# Designing a minibinder for a falcon FADD protein

The target is FAS-associated death domain protein (FADD) isoform X2, from Falco.

Target sequence: MDPFLALLHHFSTRLSSRELDSLKFLCWGKIGKRKLESVESGGDLFSILLEQQLITSTDVSFLQGLLVSIEREDLVSQLKQFVEEGEVTTPEDEPDVHEKRLQKAAIEVIHENVGRDWKMLMRKLGLSEVKLDRIVAAHPFSLQEQVVQALREWQKWKGKDAKC

Starting binder, the initial baseline: MSKREKREMLEIVREMYEFVAEEARRNPGFDERAAIRALMAILMLVFGFSESMVAFKYEQLEGMSPEELEEELREMIEMFEERLRRN

The predicted pose of the binder on its target:
Amino acid sequence: MDPFLALLHHFSTRLSSRELDSLKFLCWGKIGKRKLESVESGGDLFSILLEQQLITSTDVSFLQGLLVSIEREDLVSQLKQFVEEGEVTTPEDEPDVHEKRLQKAAIEVIHENVGRDWKMLMRKLGLSEVKLDRIVAAHPFSLQEQVVQALREWQKWKGKDAKC
Amino acid sequence: MSKREKREMLEIVREMYEFVAEEARRNPGFDERAAIRALMAILMLVFGFSESMVAFKYEQLEGMSPEELEEELREMIEMFEERLRRN
Repeated sequence: MDPFLALLHHFSTRLSSRELDSLKFLCWGKIGKRKLESVESGGDLFSILLEQQLITSTDVSFLQGLLVSIEREDLVSQLKQFVEEGEVTTPEDEPDVHEKRLQKAAIEVIHENVGRDWKMLMRKLGLSEVKLDRIVAAHPFSLQEQVVQALREWQKWKGKDAKC
Repeated sequence: MSKREKREMLEIVREMYEFVAEEARRNPGFDERAAIRALMAILMLVFGFSESMVAFKYEQLEGMSPEELEEELREMIEMFEERLRRN
């Protein structure tokens, strides 16, 4: 049995249905929606990713990004171990400490852009800065609750005015 | 969040998209790409996706035209509606 296929099969048995749904969503745009609708298991998903060459035994970066994004660090560690044991890359192909810092910094910038962008949109659509600040302060540990409350406040006013 | 609340949020996002589309038509200086990406982030956050998952998807949207982003948003809304109907 191909060791990479064995690894993918192992991963497929370790994914919950909720995690599979998250992965299907994250593959949206890379995989056509008709194919995604047919996915009922991790095995189905990984077969499509292999077929479309979105993942290969020598390029696991997309798979790693998926697993990182759903916070399965246990599976990420297993994937890194597989890559390390395979030794299919030269030292120049592996991220060094400098490249890892740049990757982390880029991810942090994307996170900051997301948080800034949704608030800026709400302001452009008429939700006052005072209301937005109040919503954020009321839900300091739940971005979901901030966004949901902002949408409810926007609907009440529908961009008519932001007198406050 | 309940199924009913998620349906309500989807309807609000639809209304917001119509407003964004109209504003982009009226105002050439309006940054339609940024607005549509922000709507997609809002939608994902409403459906309980972690910030890490949103960031991963947000990176994939980088470089898309306004027309491509509009299609992606429409398909995402339809996908979430379909999931709510099945449950």

Every structure and change in binding described here is a computed prediction, not a measurement.

## Helix 2 and the edges of the interface

The first mutant combines M9Y and I42M, and the model says the interface is about as strong as before. On binder helix 1, Y9 gives up methionine's contact with target V148 but adds a hydrogen bond to R152. On helix 2, M42 keeps isoleucine's hydrophobic partners, target W118, V147 and L151, and also reaches M122. Nearby, binder V46 loses a backbone hydrogen bond to target Q144. The gains and losses may cancel, and the baseline stays.

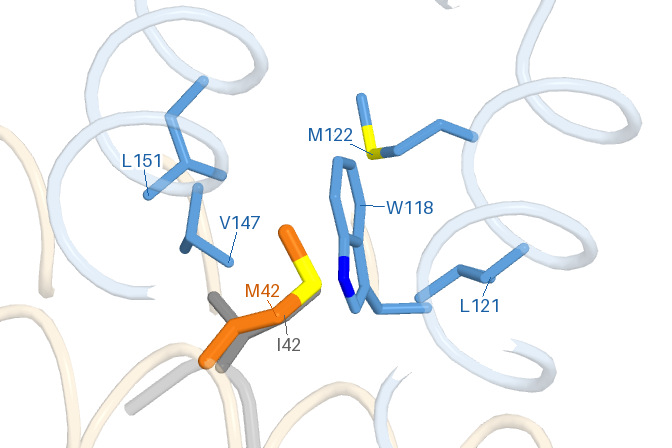
I42M among target W118, L121, M122, V147 and L151, with the old side chain gray, the new one orange and target residues blue. Each close-up shows one of several predicted models, with close polar atoms joined by dashes; the discussion ignores those that don't recur across predictions.

With A38S and K57L, the binder is expected to bind about as tightly. Serine at 38, on helix 2, keeps target L121 but loses D117. On helix 3, K57 donates a hydrogen bond to the backbone of target W28. Leucine cannot do that and instead lies against F25 and W28, plausibly a fair exchange. Neither edit is kept.

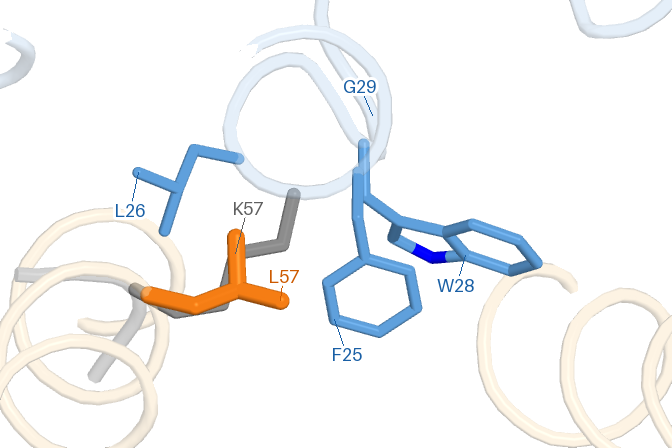
K57L beside target F25, L26, W28 and G29.

For M1K with Q60H, predicted affinity is flat. At the binder's N-terminus, lysine retains the contact with target V148 and adds a salt bridge to E145. On helix 3, H60 stays against target K30 but lacks glutamine's hydrogen bond to the L26 backbone. That bond appears dispensable, unless the salt bridge makes up for it. The baseline is unchanged.

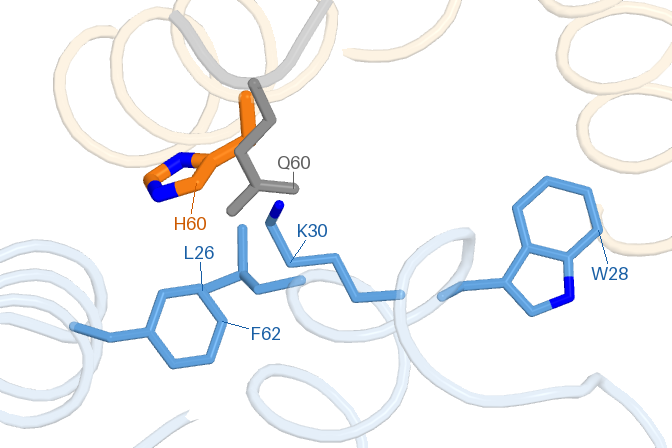
Q60H near target L26, W28, K30 and F62.

## Helix 3 and the surface around target S69

Pairing L39F with F56L brings a predicted loss of binding. Position 39, on helix 2, touches target L121 with either side chain. The bigger change is on helix 3, where the F56 ring sits in a largely hydrophobic pocket formed by target L26, F62, G65, L66 and S69. Leucine only grazes S69 and I107. The vacated pocket is a likely cause, though L39F may contribute, and both edits are dropped.

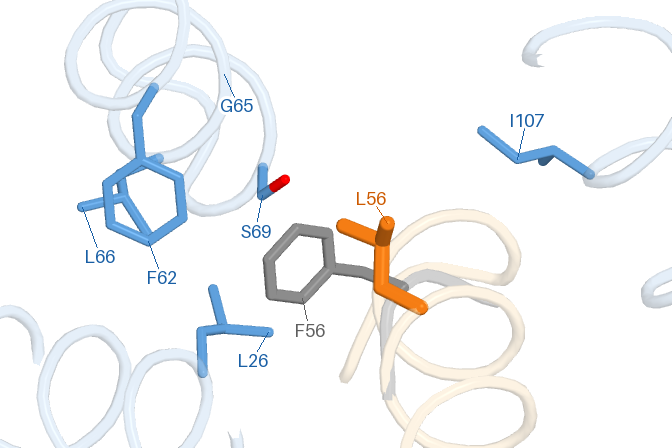
F56L with target L26, F62, G65, L66, S69 and I107.

The model says S52H with F56I leaves the interface about as strong. Binder H52, on helix 3, touches target S69 just as serine does. I56 loses target F62, G65 and L66 but, unlike leucine, stays against L26. So an aromatic ring is not strictly required here, and reaching L26 may be what matters, although H52 or a new salt bridge from binder E75 to target K33 could be compensating. The baseline holds.

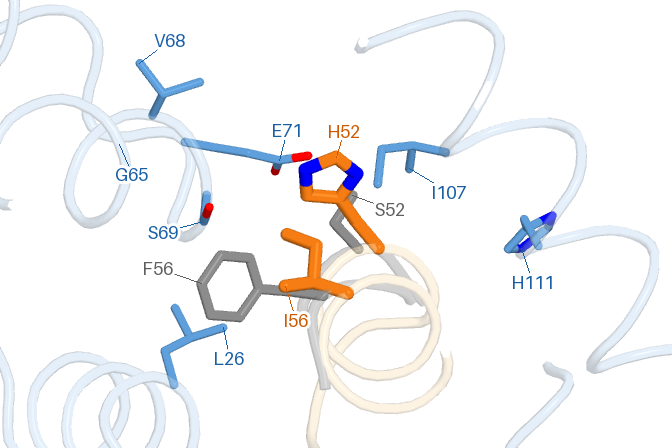
F56I and S52H near target L26, G65, V68, S69, E71, I107 and H111.

With S52R and M64K, the binder is expected to bind more tightly. Where serine touches target S69, the long, positively charged arginine reaches E73 and forms a salt bridge. In a binder loop, M64 has no steady partner, and lysine only brushes target G29. The salt bridge is the most visible explanation, but replacing an apparently exposed methionine with a charged residue could also help. Both edits enter the baseline.

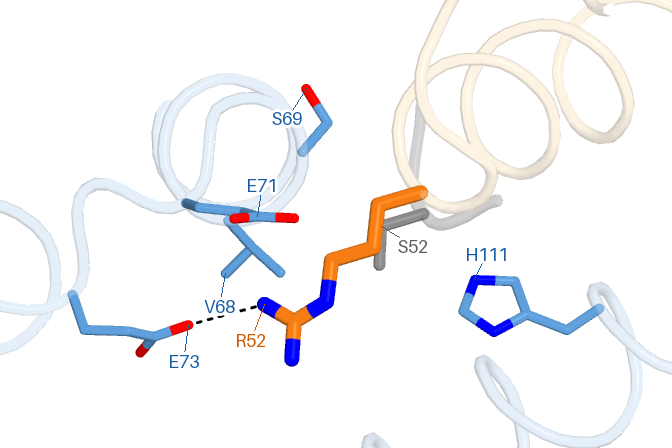
S52R near target V68, S69, E71, E73 and H111.

## Around target H111 and Q144

Predicted affinity holds level with I42T and E51R. The smaller, more polar T42 keeps target V147 and L151 but no longer reaches W118. On helix 3, position 51 moves from target L143 to H111, where arginine makes a hydrogen bond. Together with I42M, this suggests some latitude at 42 as long as V147 and L151 stay covered. Neither edit is carried forward.

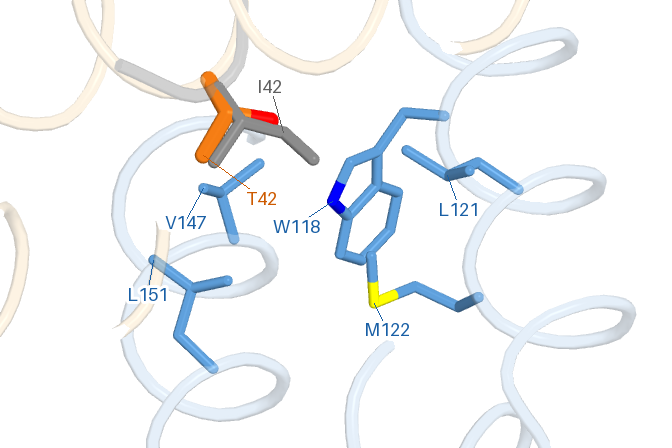
I42T among target W118, L121, M122, V147 and L151.

The combination of E51L and M79F comes at a predicted cost to binding. Binder L51 keeps target L143 and adds H111 and V114. On helix 4, F79 touches both F25 and W28 of the target, where the baseline methionine touches F25. More contact evidently need not mean a better design. Elsewhere, binder F19 loses target L125, and binder E82 comes close to the like-charged target E37, but the contacts give no clear cause. The mutant is set aside.

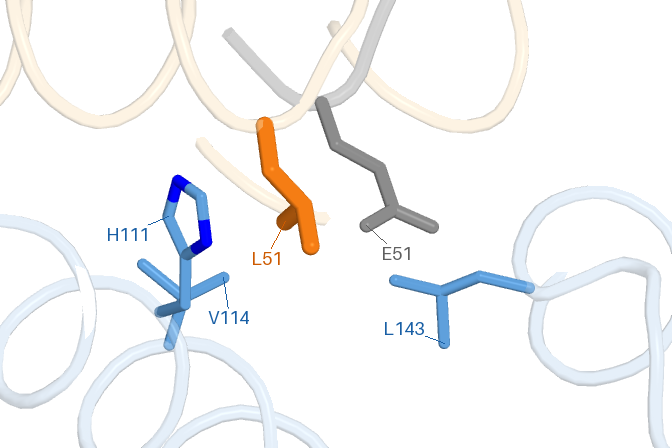
E51L beside target H111, V114 and L143.

The model says F47E with R52K strengthens the interface. F47, on binder helix 2, has no steady target contact, and glutamate only skims Q144. K52 gives up arginine's salt bridge to target E73 and rests against E71, so that particular bridge is not essential. The contacts do not explain the gain. Perhaps a positive charge near these acidic residues is enough, while an unused hydrophobic ring is better replaced by something polar. Both edits join the baseline, which now carries E47, K52 and K64.

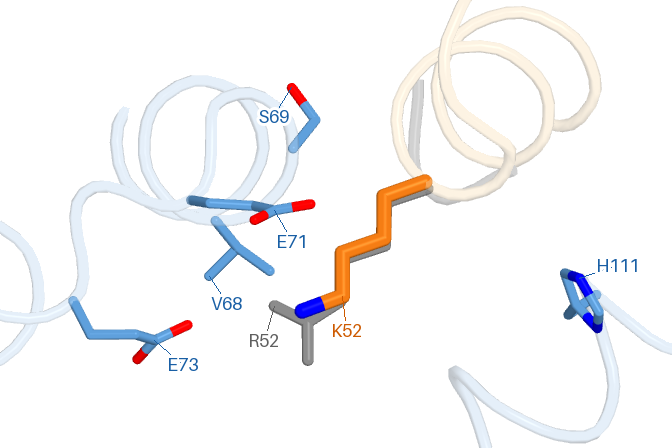
R52K near target V68, S69, E71, E73 and H111.

## The patch around target F25 and W28

With Q60N and M79F, the binder is expected to bind less tightly. The shorter N60 stays by target K30 but loses the hydrogen bond to the L26 backbone. In this baseline, binder M79 touches both F25 and W28 of the target, while phenylalanine keeps only W28. Since the Q60H mutant loses the same hydrogen bond without a net penalty, suspicion leans toward M79F. Neither edit is kept.

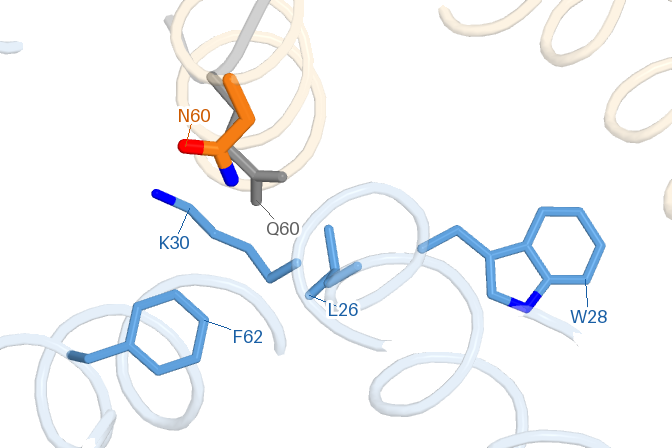
Q60N near target L26, W28, K30 and F62.

Predicted affinity falls with M76F and M79F. Both helix 4 methionines lie against target F25 and W28. F79 keeps both partners this time, but F76 loses W28, and farther away binder E51 loses its hold on target H111 and L143. Flexible methionines may fit around the target's aromatic rings better than rigid phenylalanines do. Every mutant containing M79F fares worse, though the edit never appears alone. The methionines stay.

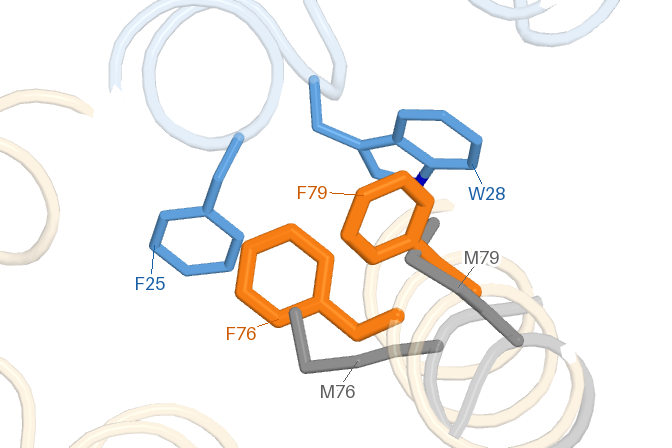
M79F and M76F against target F25 and W28.

Combining M53E with M76F also has a predicted penalty. On helix 3, M53 touches target S22, L26 and S69. Glutamate keeps L26 and S69, hydrogen bonds to S22 and adds I70, but it places a charge beside hydrophobic side chains, where shedding water can be costly. Binder F76 again holds only part of the aromatic pair, now target W28. Either edit could be responsible, and both are discarded.

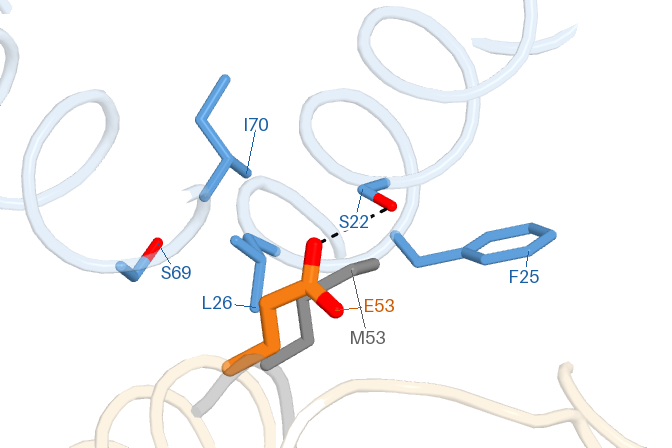
M53E among target S22, F25, L26, S69 and I70.

## Helix 2 and its neighbours

The model says V13A with A38V leaves binding much as it is. On helix 1, V13 only glances off target L151, and alanine has no steady contact at all. The bulkier V38 extends from target L121 to D117 and W118, while its binder neighbour L39 loses L121. With serine also tolerated, position 38 seems to accept a range of small side chains. The baseline is retained.

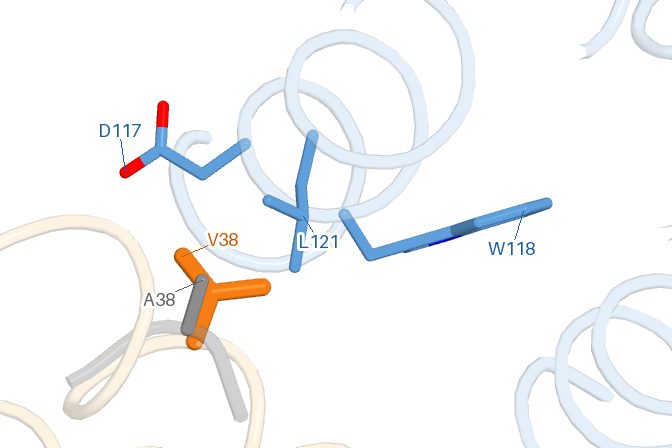
A38V beside target D117, W118 and L121.

With L39A and F56P, the binder is expected to bind far less tightly. Binder A39 hardly reaches target L121, and P56 has no steady contact with the pocket that phenylalanine fills. Proline also lacks the backbone NH that helps hold a helix together, so it may distort helix 3. An empty pocket and a strained helix could explain the large drop, but both unfavorable mutants at 56 also alter L39, whose share remains unknown. The edits are rejected.

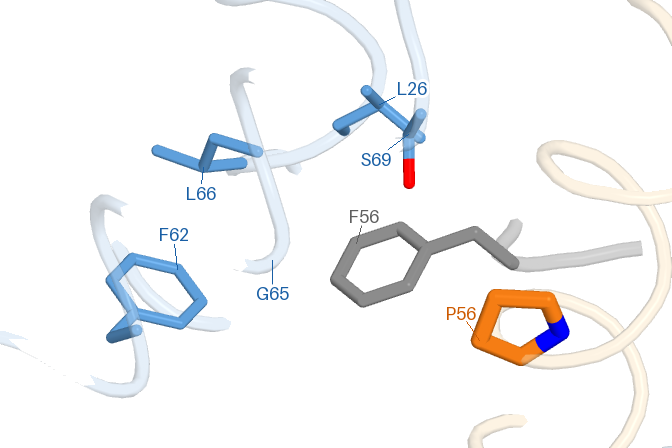
F56P with target L26, F62, G65, L66 and S69.

Predicted affinity goes down with E47K and K64R. Reversing the charge at binder position 47 removes its faint contact with target Q144, while arginine at 64 brushes G29 just as lysine does. Binder E72 also loses target W28. These small changes do not account well for the result, though it is consistent with a preference for negative charge at 47. E47 and K64 remain.

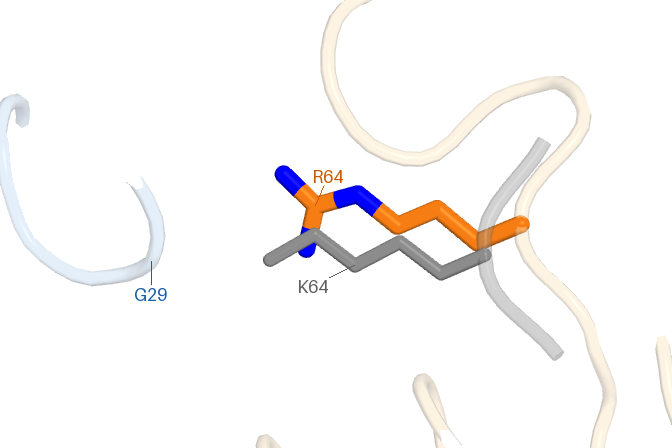
K64R near target G29.

## Helix 1 and target R152

For E5Q with E8K, the predicted effect on binding is negligible. Both baseline glutamates form salt bridges with target R152. Q5 only skims that arginine, K8 has no steady partner, and binder M9 loses touch with it too. Salt bridges at the edge of an interface compete with water, which may be why these seem expendable. The baseline does not change.

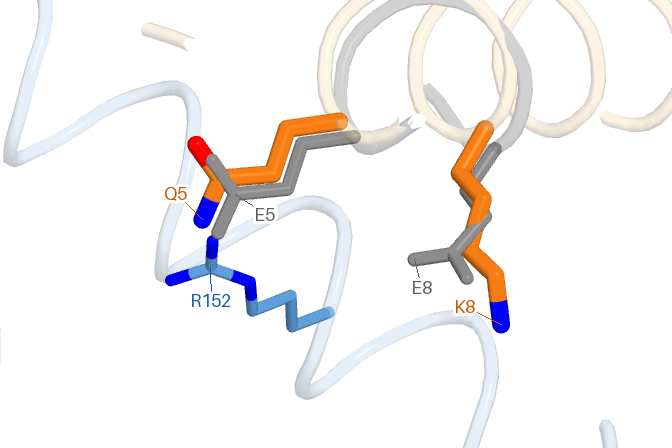
E5Q and E8K near target R152.

The model says E5I with E72F makes little difference to the interface. Binder I5 replaces the salt bridge to target R152 with a marginal contact, again suggesting that the bridge adds little. On helix 4, F72 keeps glutamate's contact with target W28 and adds G29, with no net benefit. Neither edit is adopted.

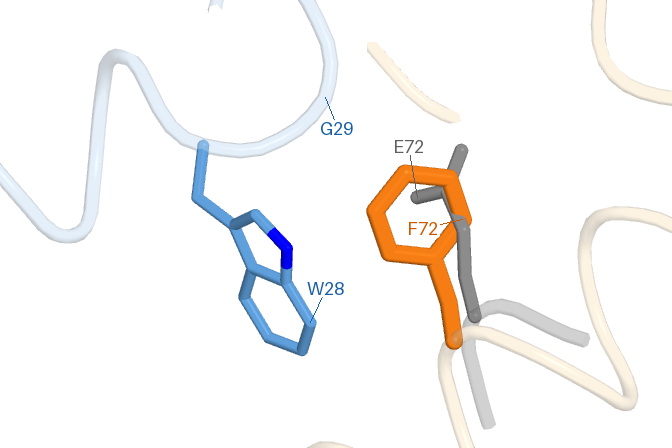
E72F beside target W28 and G29.

## What this target wants from a binder

The best design differs from the start by F47E, S52K and M64K, and is predicted to bind more tightly, with a confidently modelled interface.

Final binder: MSKREKREMLEIVREMYEFVAEEARRNPGFDERAAIRALMAILMLVEGFSEKMVAFKYEQLEGKSPEELEEELREMIEMFEERLRRN

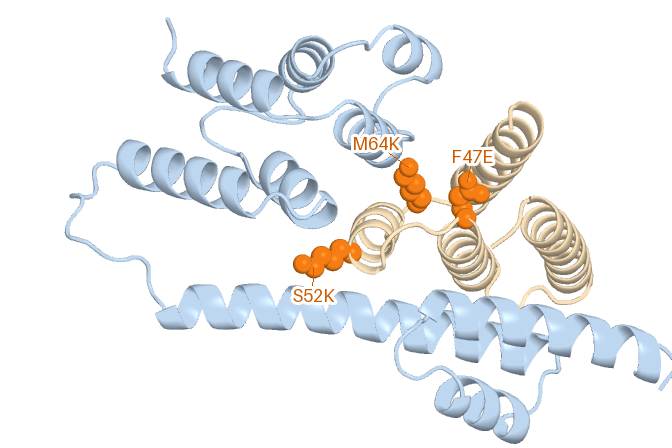
The final complex, with the target pale blue, the binder pale orange and the side chains that differ from the start as orange spheres.

The predictions favor keeping hydrophobic side chains against two regions of the target. In one, binder F56 fills the pocket around target L26 and F62, with M53 alongside, while binder M44, F49, M76, M79 and F80 cover target F25 and, for M76 and M79, W28. Position 56 appears to need a hydrophobic side chain that reaches L26, with isoleucine a possible substitute, and methionine is the safer choice at 53, 76 and 79. In the other, binder M9, I12, M16, L39, I42 and L45 meet the surface that includes target W118, L121, L143, V147, L151 and W154. Positions 9 and 42 tolerate some variation, while I12, M16 and L45 are untested.

At the margins, the predictions favor a positive side chain at binder position 52, near target E71 and E73, along with glutamate at 47 and lysine at 64. The salt bridges to target R152 look optional, and small side chains suffice at binder position 38.

They argue against proline or leucine at 56, phenylalanine at 76 or 79, glutamate at 53, lysine at 47 and replacing L39. Because all edits come in pairs, each of these preferences is an inference and not an isolated effect.